Client: The target is a CENP-V/GFA domain-containing protein from Alphaproteobacteria: MTRVFSGSCHCGSLGVRLRTTLAPSEFVPRRDSCGFCLRHAARVISDPKGWLEIAAPREATPYRFGMGITDFHLCPRCGCFVAASWIDGDHLFGVVNVNALDERDAFSAAPVITDFDAETRAEREGRRRRGWTPGRLAR

The starting binder is a nanobody: QLQLVESGGGLVQAGGSMRLSCAASHSIIGAFMGWHRQAPGKQRELVAAIRWEETKYDDSVKGRFTISRDNTKNTVYLQMNSLKVEDTAVYYCARAYLGRGKKIYYWGQGTQVTVSS

In silico complex, binder last:
């Protein structure tokens, strides 16, 4: 059974949709222990068998830091963090911040704290190919 | 702050057509957008709503009114056909977002639609 979870930033300028066969209870959200995720109280989910759409206007520029390989999609107007993405060749992979979803309260599992600071770039890319959601960015 | 500017209202004879436009000052790609109307002495009521591809209509306008949007222009439209005198009202563009258990609305200034018999 295919489900679609829709969301947006607070002001509606950014949108996100996650297509998945999983119910909300089947996700265990993650929170990276880095300073960015902690400041946002982020709860990210992904489904490698799903499909993620990130919709952003042309004037929205993703935030990057660290290795510079991750696009963090924050709304330039209201500041909400809605999704992160990584481009691997012609493919986009992403995670969605559950806090941006309309059904955010249905994702009730406590977030697991993750720490990826010790990963090489190759290890990070491999983990993402296996675990992040394939998708696209609409401008 | 978000601004919504309606245009396209005026006087029209019953049976006629009219198209309303709502220009948003910022992207509305992920927003719940809609049209509401308020006739004299009545409460403001939902007419039509749109988010992504999904639309919703009040029963009194189904088949006669069509809501649509153009995300590249940040604009929402209401095409009104087969107009009736009871469609006379001030029409308001609205952006809604869900708060805790409630919708919170940002409103445009409104545009008058008057349908004469």
């Amino acid at each position: 059974m295919t489900r679609v979870f829709s969301g947006s930033c607070h002001c509606g300028s950014l949108g996100v949709r996650l297509r998945t066969t999983l119910a909300p209870s089947e996700f265990v959200p993650r929170r990276d222990s880095c300073g960015f995720c902690l400041r946002h109280a982020a709860r990210v989910i992904s489904d490698p068998k799903g499909w993620l759409e990130i919709a952003a206007p042309r004037e929205a520029t993703p935030y990057r830091f660290g290795m510079g390989i991750t696009d963090f999609h924050l709304c330039p107007r209201c500041g909400c963090f809605v999704a992160a993405s990584w481009i691997d060749g012609d493919h986009l992979f992403g995670v969605v911040n559950v806090n941006a979803l309309d059904e955010r309260d249905a994702f009730s599992a406590a977030p697991v704290i993750t720490d990826f600071d010790a990963e090489t770039r190759a290890e990070r890319e491999g983990r993402r190919r296996r675990g992040w959601t394939p998708g696209r960015l609409a401008r | 702050q978000l601004q919504l500017v309606e245009s396209g209202g005026g006087l029209v004879q019953a049976g006629g057509s009219m198209r309303l436009s709502c220009a948003a000052s910022h992207s509305i790609i992920g927003a719940f957008m809609g049209w509401h109307r308020q006739a004299p002495g009545k409460q403001r009521e939902l007419v039509a709503a749109i988010r992504w591809e999904e639309t919703k209509y009040d029963d009194s306008v189904k088949g006669r009114f069509t809501i649509s949007r153009d995300n590249t222009k940040n604009t929402v439209y209401l095409q009104m056909n087969s107009l009736k005198v009871e469609d006379t009202a001030v029409y308001y563009c609205a952006r809604a977002y869900l708060g805790r258990g409630k919708k919170i609305y940002y409103w445009g200034q409104g545009t008058q639609v008057t349908v004469s018999s």

Where do they meet?

Consultant: The site spans the target's strand residues S6 to S8, G15 to R17, A55 and A56, and its loop residues H10 to L14, P57, R77, D102 and R139. The binder's CDR1 lies against target G12, S13 and A55 to P57, CDR2 pairs charges with target R17 and D102, and CDR3 meets target H10 and C11. Numbering is sequential along each chain, with no antibody scheme. All structures and binding outcomes here are computed rather than measured.

Client: Taking the start as the reference, could S27D in the binder weaken the interaction with the target?

Consultant: Yes, it is predicted to weaken it. Binder S27 hydrogen-bonds with target S13 and rests against target P57. With aspartate, no reliable bound arrangement emerges, so I can only infer that a larger, charged group suits this spot poorly. S27 stays.

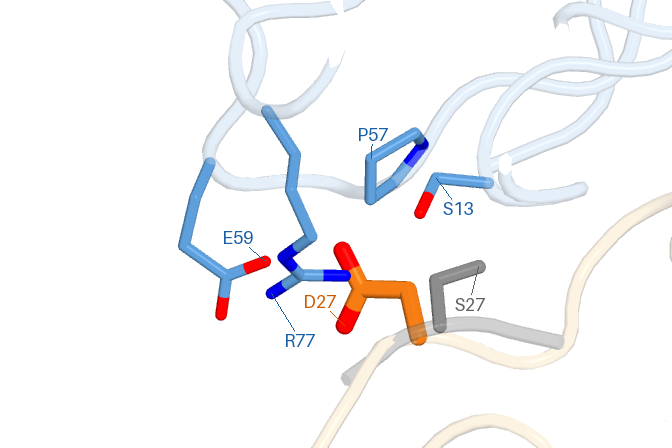
S27D near target S13, P57, E59 and R77, with the old side chain gray, the new one orange and target residues blue. Dashes in these pictures mark polar contacts in a single prediction; the text follows the consensus of the predictions, so the two can differ.

Client: What happens to affinity when W52Y is introduced?

Consultant: Predicted affinity rises, and this becomes the reference. The tryptophan lies across target G15, V16, R17 and A55. Tyrosine sits against target S6 and R17 and hydrogen-bonds to the backbone of target G7 and V16, while binder R51 gains a hydrogen bond to target S8. The likely advantage is a ring that still packs, tipped with a hydroxyl that can both donate and accept hydrogen bonds.

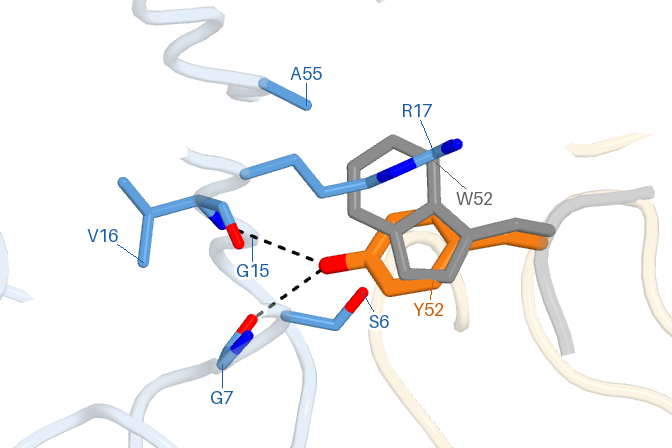
W52Y with target S6, G7, G15, V16, R17 and A55.

Client: Would S27T hurt the binder's grip?

Consultant: Yes, predicted binding is far weaker, so serine stays. Threonine keeps a hydroxyl, yet the variant cannot be placed on the target with confidence. Its extra methyl group may crowd the spot where serine meets target S13 and P57.

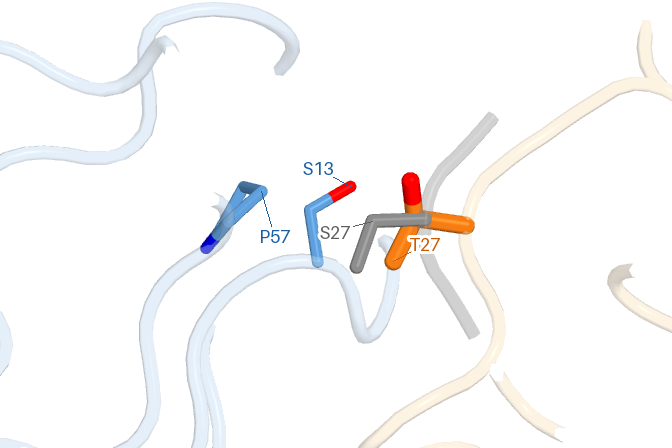
S27T beside target S13 and P57.

Client: Would the I29L variant bind more weakly than the reference, or more strongly?

Consultant: More strongly, by prediction, and the edit is carried forward. Leucine keeps isoleucine's contacts with target A55, A56 and P57 and also reaches target R139. Nearby, binder A31 settles against target G12. The two side chains are the same size, so moving the branch farther from the backbone probably improves the fit.

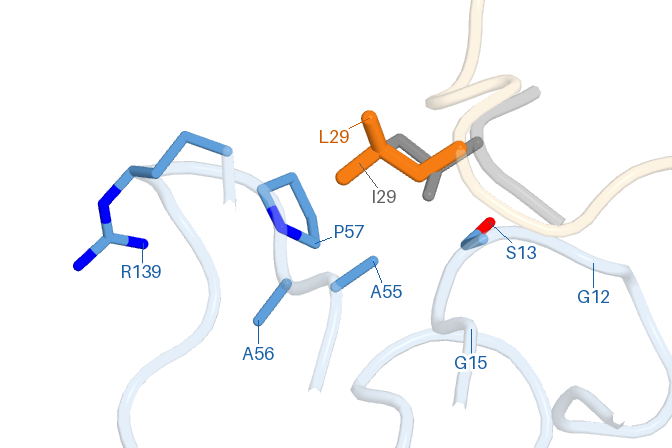
I29L with target A55, A56, P57 and R139.

Client: Could A31T weaken the interaction?

Consultant: Yes, it is expected to weaken it greatly, so alanine stays. Binder A31 lies against target G12, and their backbones share a hydrogen bond. Threonine keeps the touch but loses the bond. CDR2 changes too: Y52 gains contact with target G15, but R51 loses its bond to target S8, and binder E53 comes near the target's own E53, a like charge. The added bulk may push the binder out of alignment.

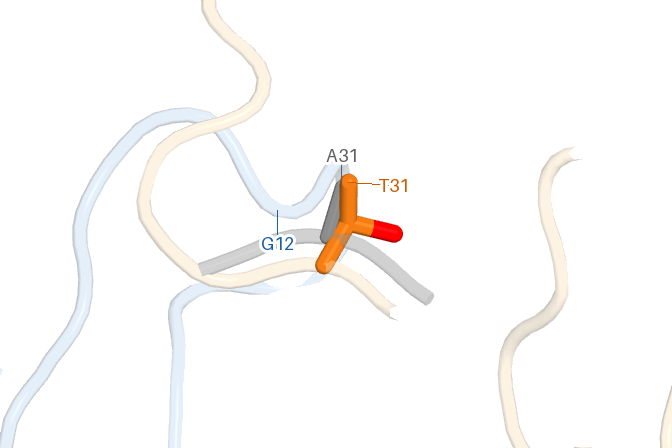
A31T beside target G12.

Client: What happens to affinity with E53R?

Consultant: Computed affinity falls sharply, and the reference stands. Binder E53 forms a salt bridge with target R17. Arginine puts a positive charge beside that positive residue, presumably turning attraction into repulsion.

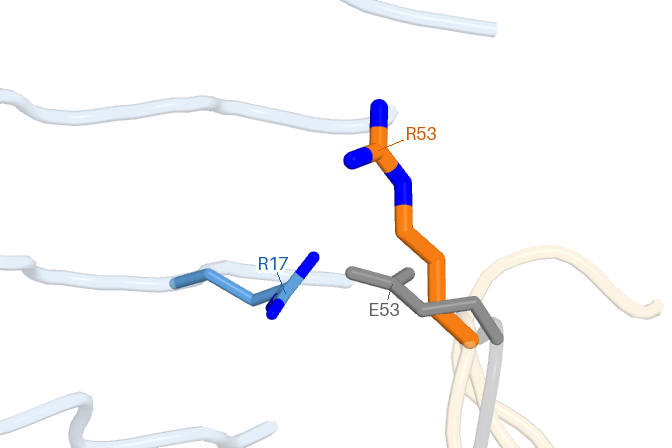
E53R beside target R17.

Client: Would Y97H hurt the binder's hold on the target?

Consultant: No, modelled binding holds about steady. Both rings rest against target H10 and C11, and histidine adds a hydrogen bond to the backbone of that cysteine. The bond may only repay the cost of taking a more polar ring out of water. The reference keeps Y97.

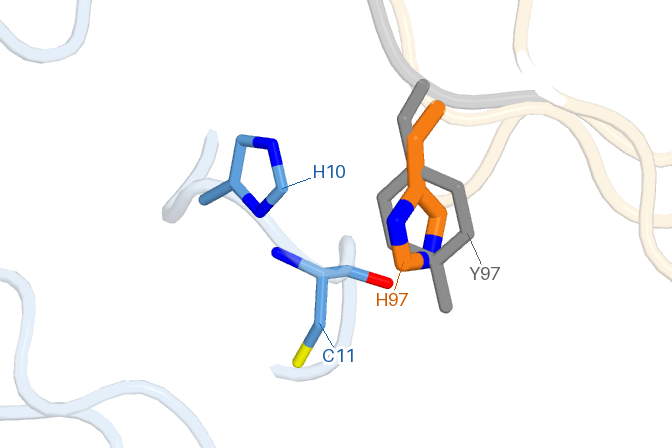
Y97H with target H10 and C11.

Client: Would L29F bind more weakly than the reference, or more strongly?

Consultant: More weakly, the prediction says, so leucine remains. Phenylalanine touches the same target residues, A55, A56, P57 and R139, so the contacts alone don't explain the drop. A broad, rigid ring may fit this surface less comfortably.

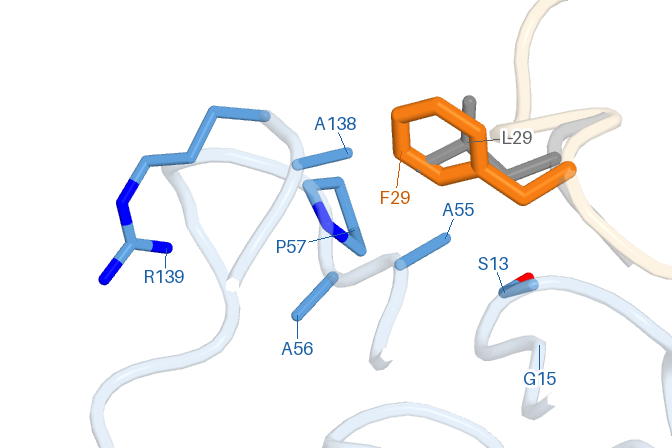
L29F with target A55, A56, P57 and R139.

Client: Could G99E weaken the interaction?

Consultant: Unlikely; it is predicted to strengthen it, and it joins W52Y+I29L in the reference. Glycine at this CDR3 position has no lasting contact with the target, whereas glutamate hydrogen-bonds to target H10. That bond need not be the cause, since replacing a flexible glycine can also steady a loop.

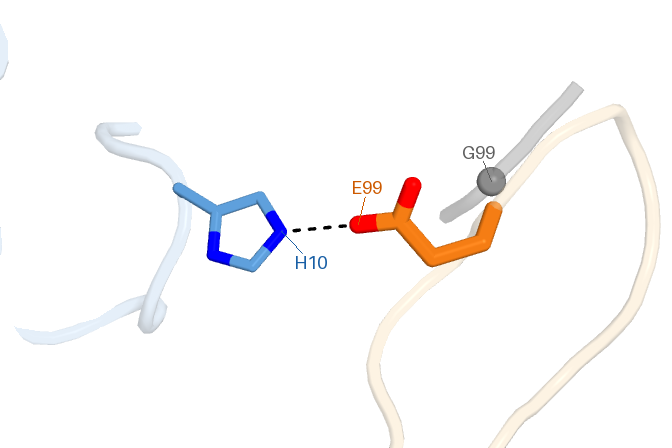
G99E beside target H10.

Client: What happens to affinity when R51H is introduced?

Consultant: Predicted affinity falls a long way, and arginine stays. Binder R51 makes a salt bridge with target D102 and a hydrogen bond to target S8. Histidine, shorter and mostly neutral, only grazes target S6, and binder Y52 loses its bond to target G7. Binder S27 gains a bond to target S13, and binder R95 gains contacts with target H10 and C11, but these apparently cannot replace arginine's reach and charge.

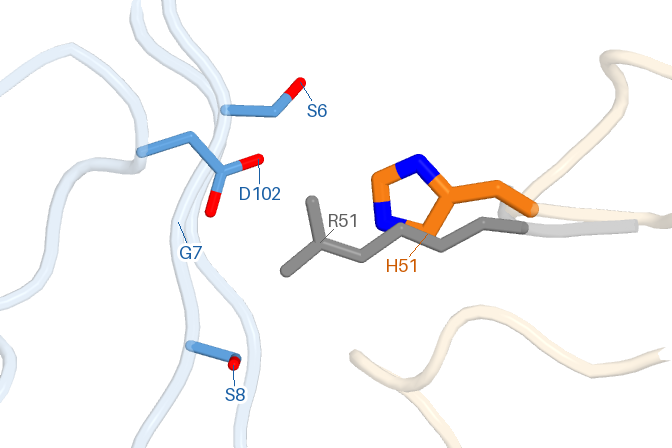
R51H with target S6, G7, S8 and D102.

Client: Would F32W hurt the binder's grip?

Consultant: Yes, it is expected to loosen it, so F32 is kept. Phenylalanine just brushes target D102, and tryptophan makes no consistent target contact, although binder S27 gains a backbone hydrogen bond to target S13. These small changes don't account for the loss. Perhaps the larger ring disturbs the binder's own loops.

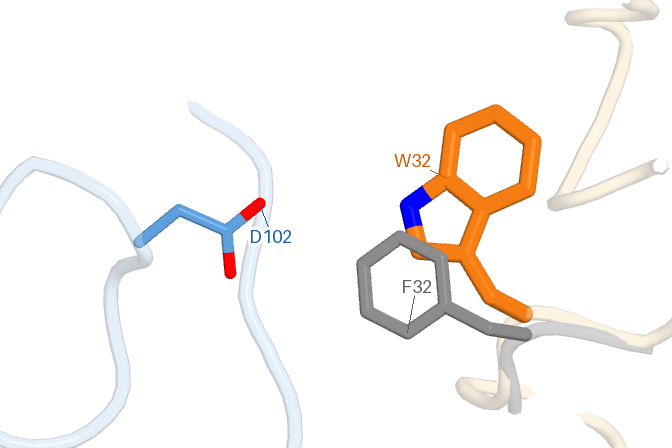
F32W near target D102.

Client: Would S27R bind more weakly than the reference, or more strongly?

Consultant: Far more weakly, by prediction, leaving the reference unchanged. Serine bonds to the backbone of target S13 and tucks against target P57. The arginine variant yields no trustworthy placement to inspect, but a long, charged side chain probably cannot reproduce that close approach.

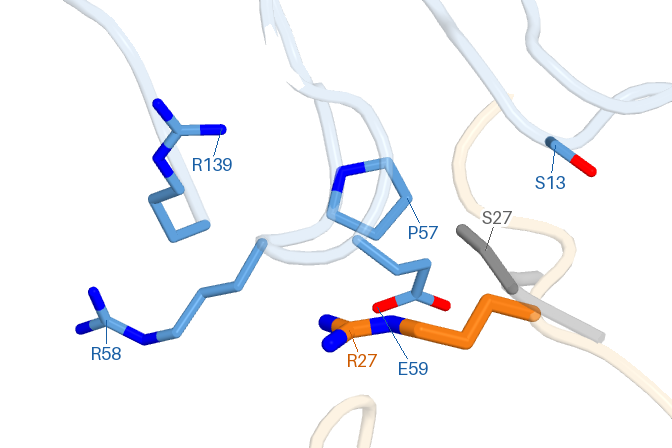
S27R with target S13, P57, R58, E59 and R139.

Client: Could L29V weaken the interaction?

Consultant: Yes, the modelled interaction weakens, and leucine stays. Valine touches target L14 and A55, giving up leucine's contacts with target A56, P57 and R139. With one carbon fewer, it seems too short to span the patch.

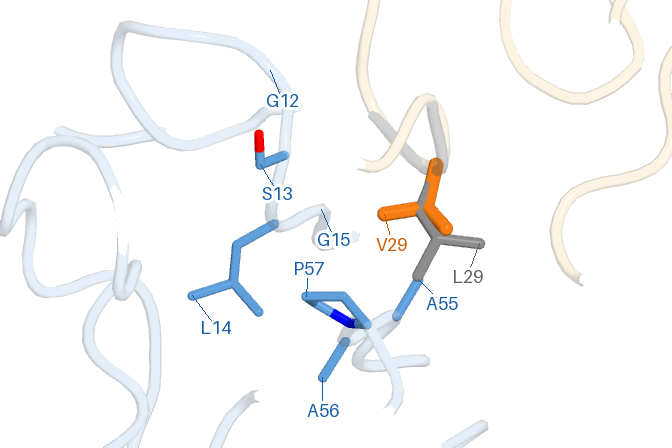
L29V with target L14, A55, A56 and P57.

Client: What does R51G do to affinity?

Consultant: Computed affinity drops steeply, so R51 remains. Glycine removes the side chain that reaches target S8 and D102, and no dependable binding position emerges. Together with the histidine trial, this suggests that arginine anchors CDR2.

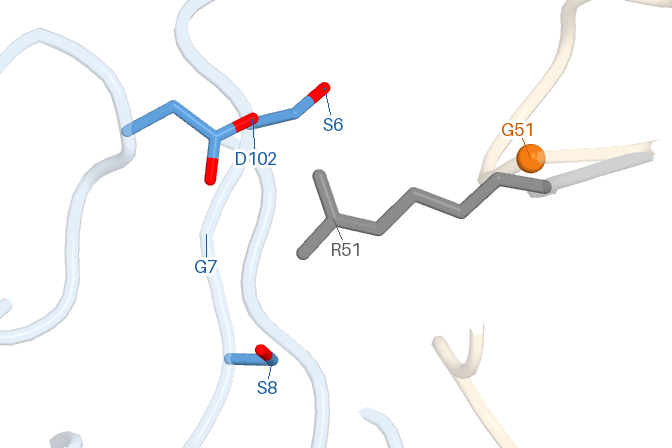
R51G laid onto the earlier design's pose, with target S6, G7, S8 and D102.

Client: Would S27Q hurt the binder's hold?

Consultant: Yes, predicted binding is much weaker, and serine is retained. Glutamine still meets target P57 and bonds to target S13 through its own backbone, but serine's side-chain bond is gone. Binder L29 gains a backbone bond with target G12 while losing touch with target R139, which suggests the loop shifts to make room. As with aspartate, threonine and arginine, size is a plausible cause.

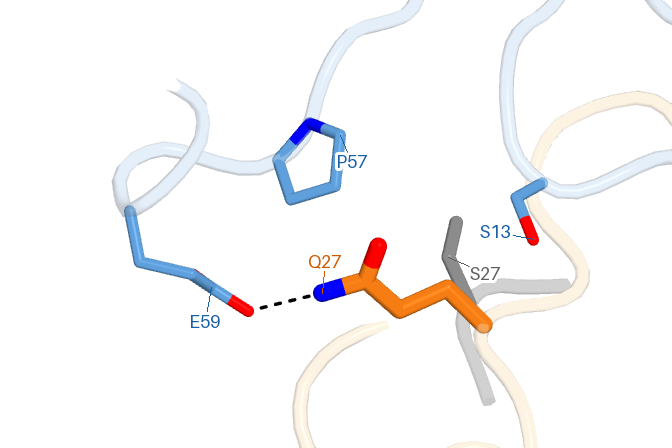
S27Q with target S13, P57 and E59.

Client: Would L29I bind more weakly than the reference, or more strongly?

Consultant: More weakly, as modelled, so L29 stays. Restoring isoleucine keeps target A55, A56 and P57 in contact but loses target R139. This mirrors the I29L trial, now with binder E99 present, and supports the idea that shape matters here.

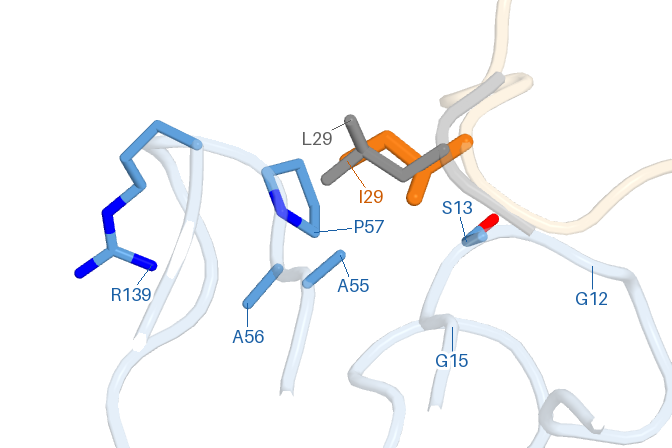
L29I with target A55, A56, P57 and R139.

Client: Could E99Q weaken the interaction?

Consultant: Unlikely; it is predicted to stay similar, and the reference keeps E99. Glutamine loses the hydrogen bond to target H10 and has no persistent target contact. Neither that bond nor the negative charge therefore seems essential, and the advantage over glycine may lie in a less flexible loop.

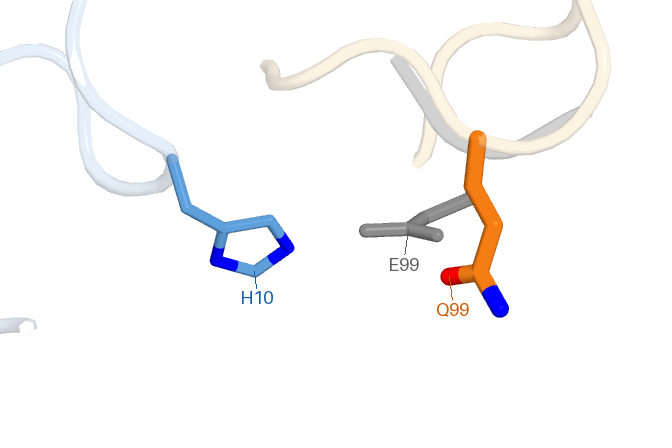
E99Q near target H10.

Client: Which design ranks best overall?

Consultant: The W52Y+I29L+G99E variant, which is predicted to bind far better than the start, with moderate confidence in its modelled interface. Its sequence is: QLQLVESGGGLVQAGGSMRLSCAASHSILGAFMGWHRQAPGKQRELVAAIRYEETKYDDSVKGRFTISRDNTKNTVYLQMNSLKVEDTAVYYCARAYLERGKKIYYWGQGTQVTVSS

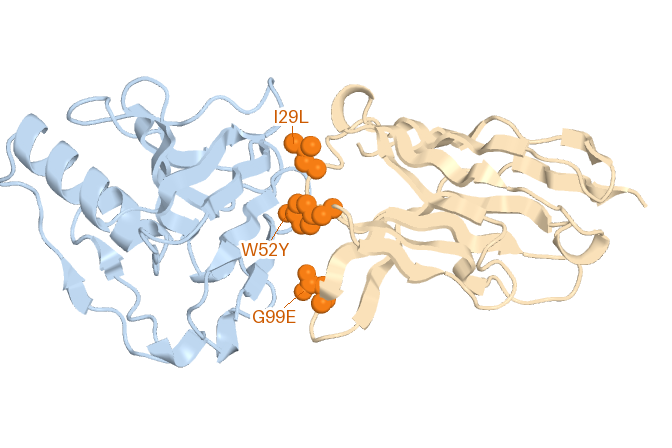
The whole final complex, with the target pale blue, the binder pale orange and the side chains of W52Y+I29L+G99E as orange spheres.

Client: What does this target want from a binder?

Consultant: In CDR1, the predictions favor a close fit: a small serine at 27 against target S13 and P57, and a small alanine at 31, which joins binder G30 in backbone bonding to target G12. At binder position 29 they favor leucine, reaching target A55 to P57 and R139, over isoleucine, valine or phenylalanine.

In CDR2, they favor complementary charges around a polar aromatic ring: R51 for target D102 and S8, E53 for target R17, and Y52 for the target's strand backbone. CDR3 looks more tolerant around target H10, accepting tyrosine or histidine at 97 and glutamate or glutamine at 99.

They argue against enlarging binder positions 27, 31 or 32, shortening R51, reversing the charge at 53, or leaving tryptophan at 52 or glycine at 99. An extra hydrogen bond alone does not ensure better predicted binding.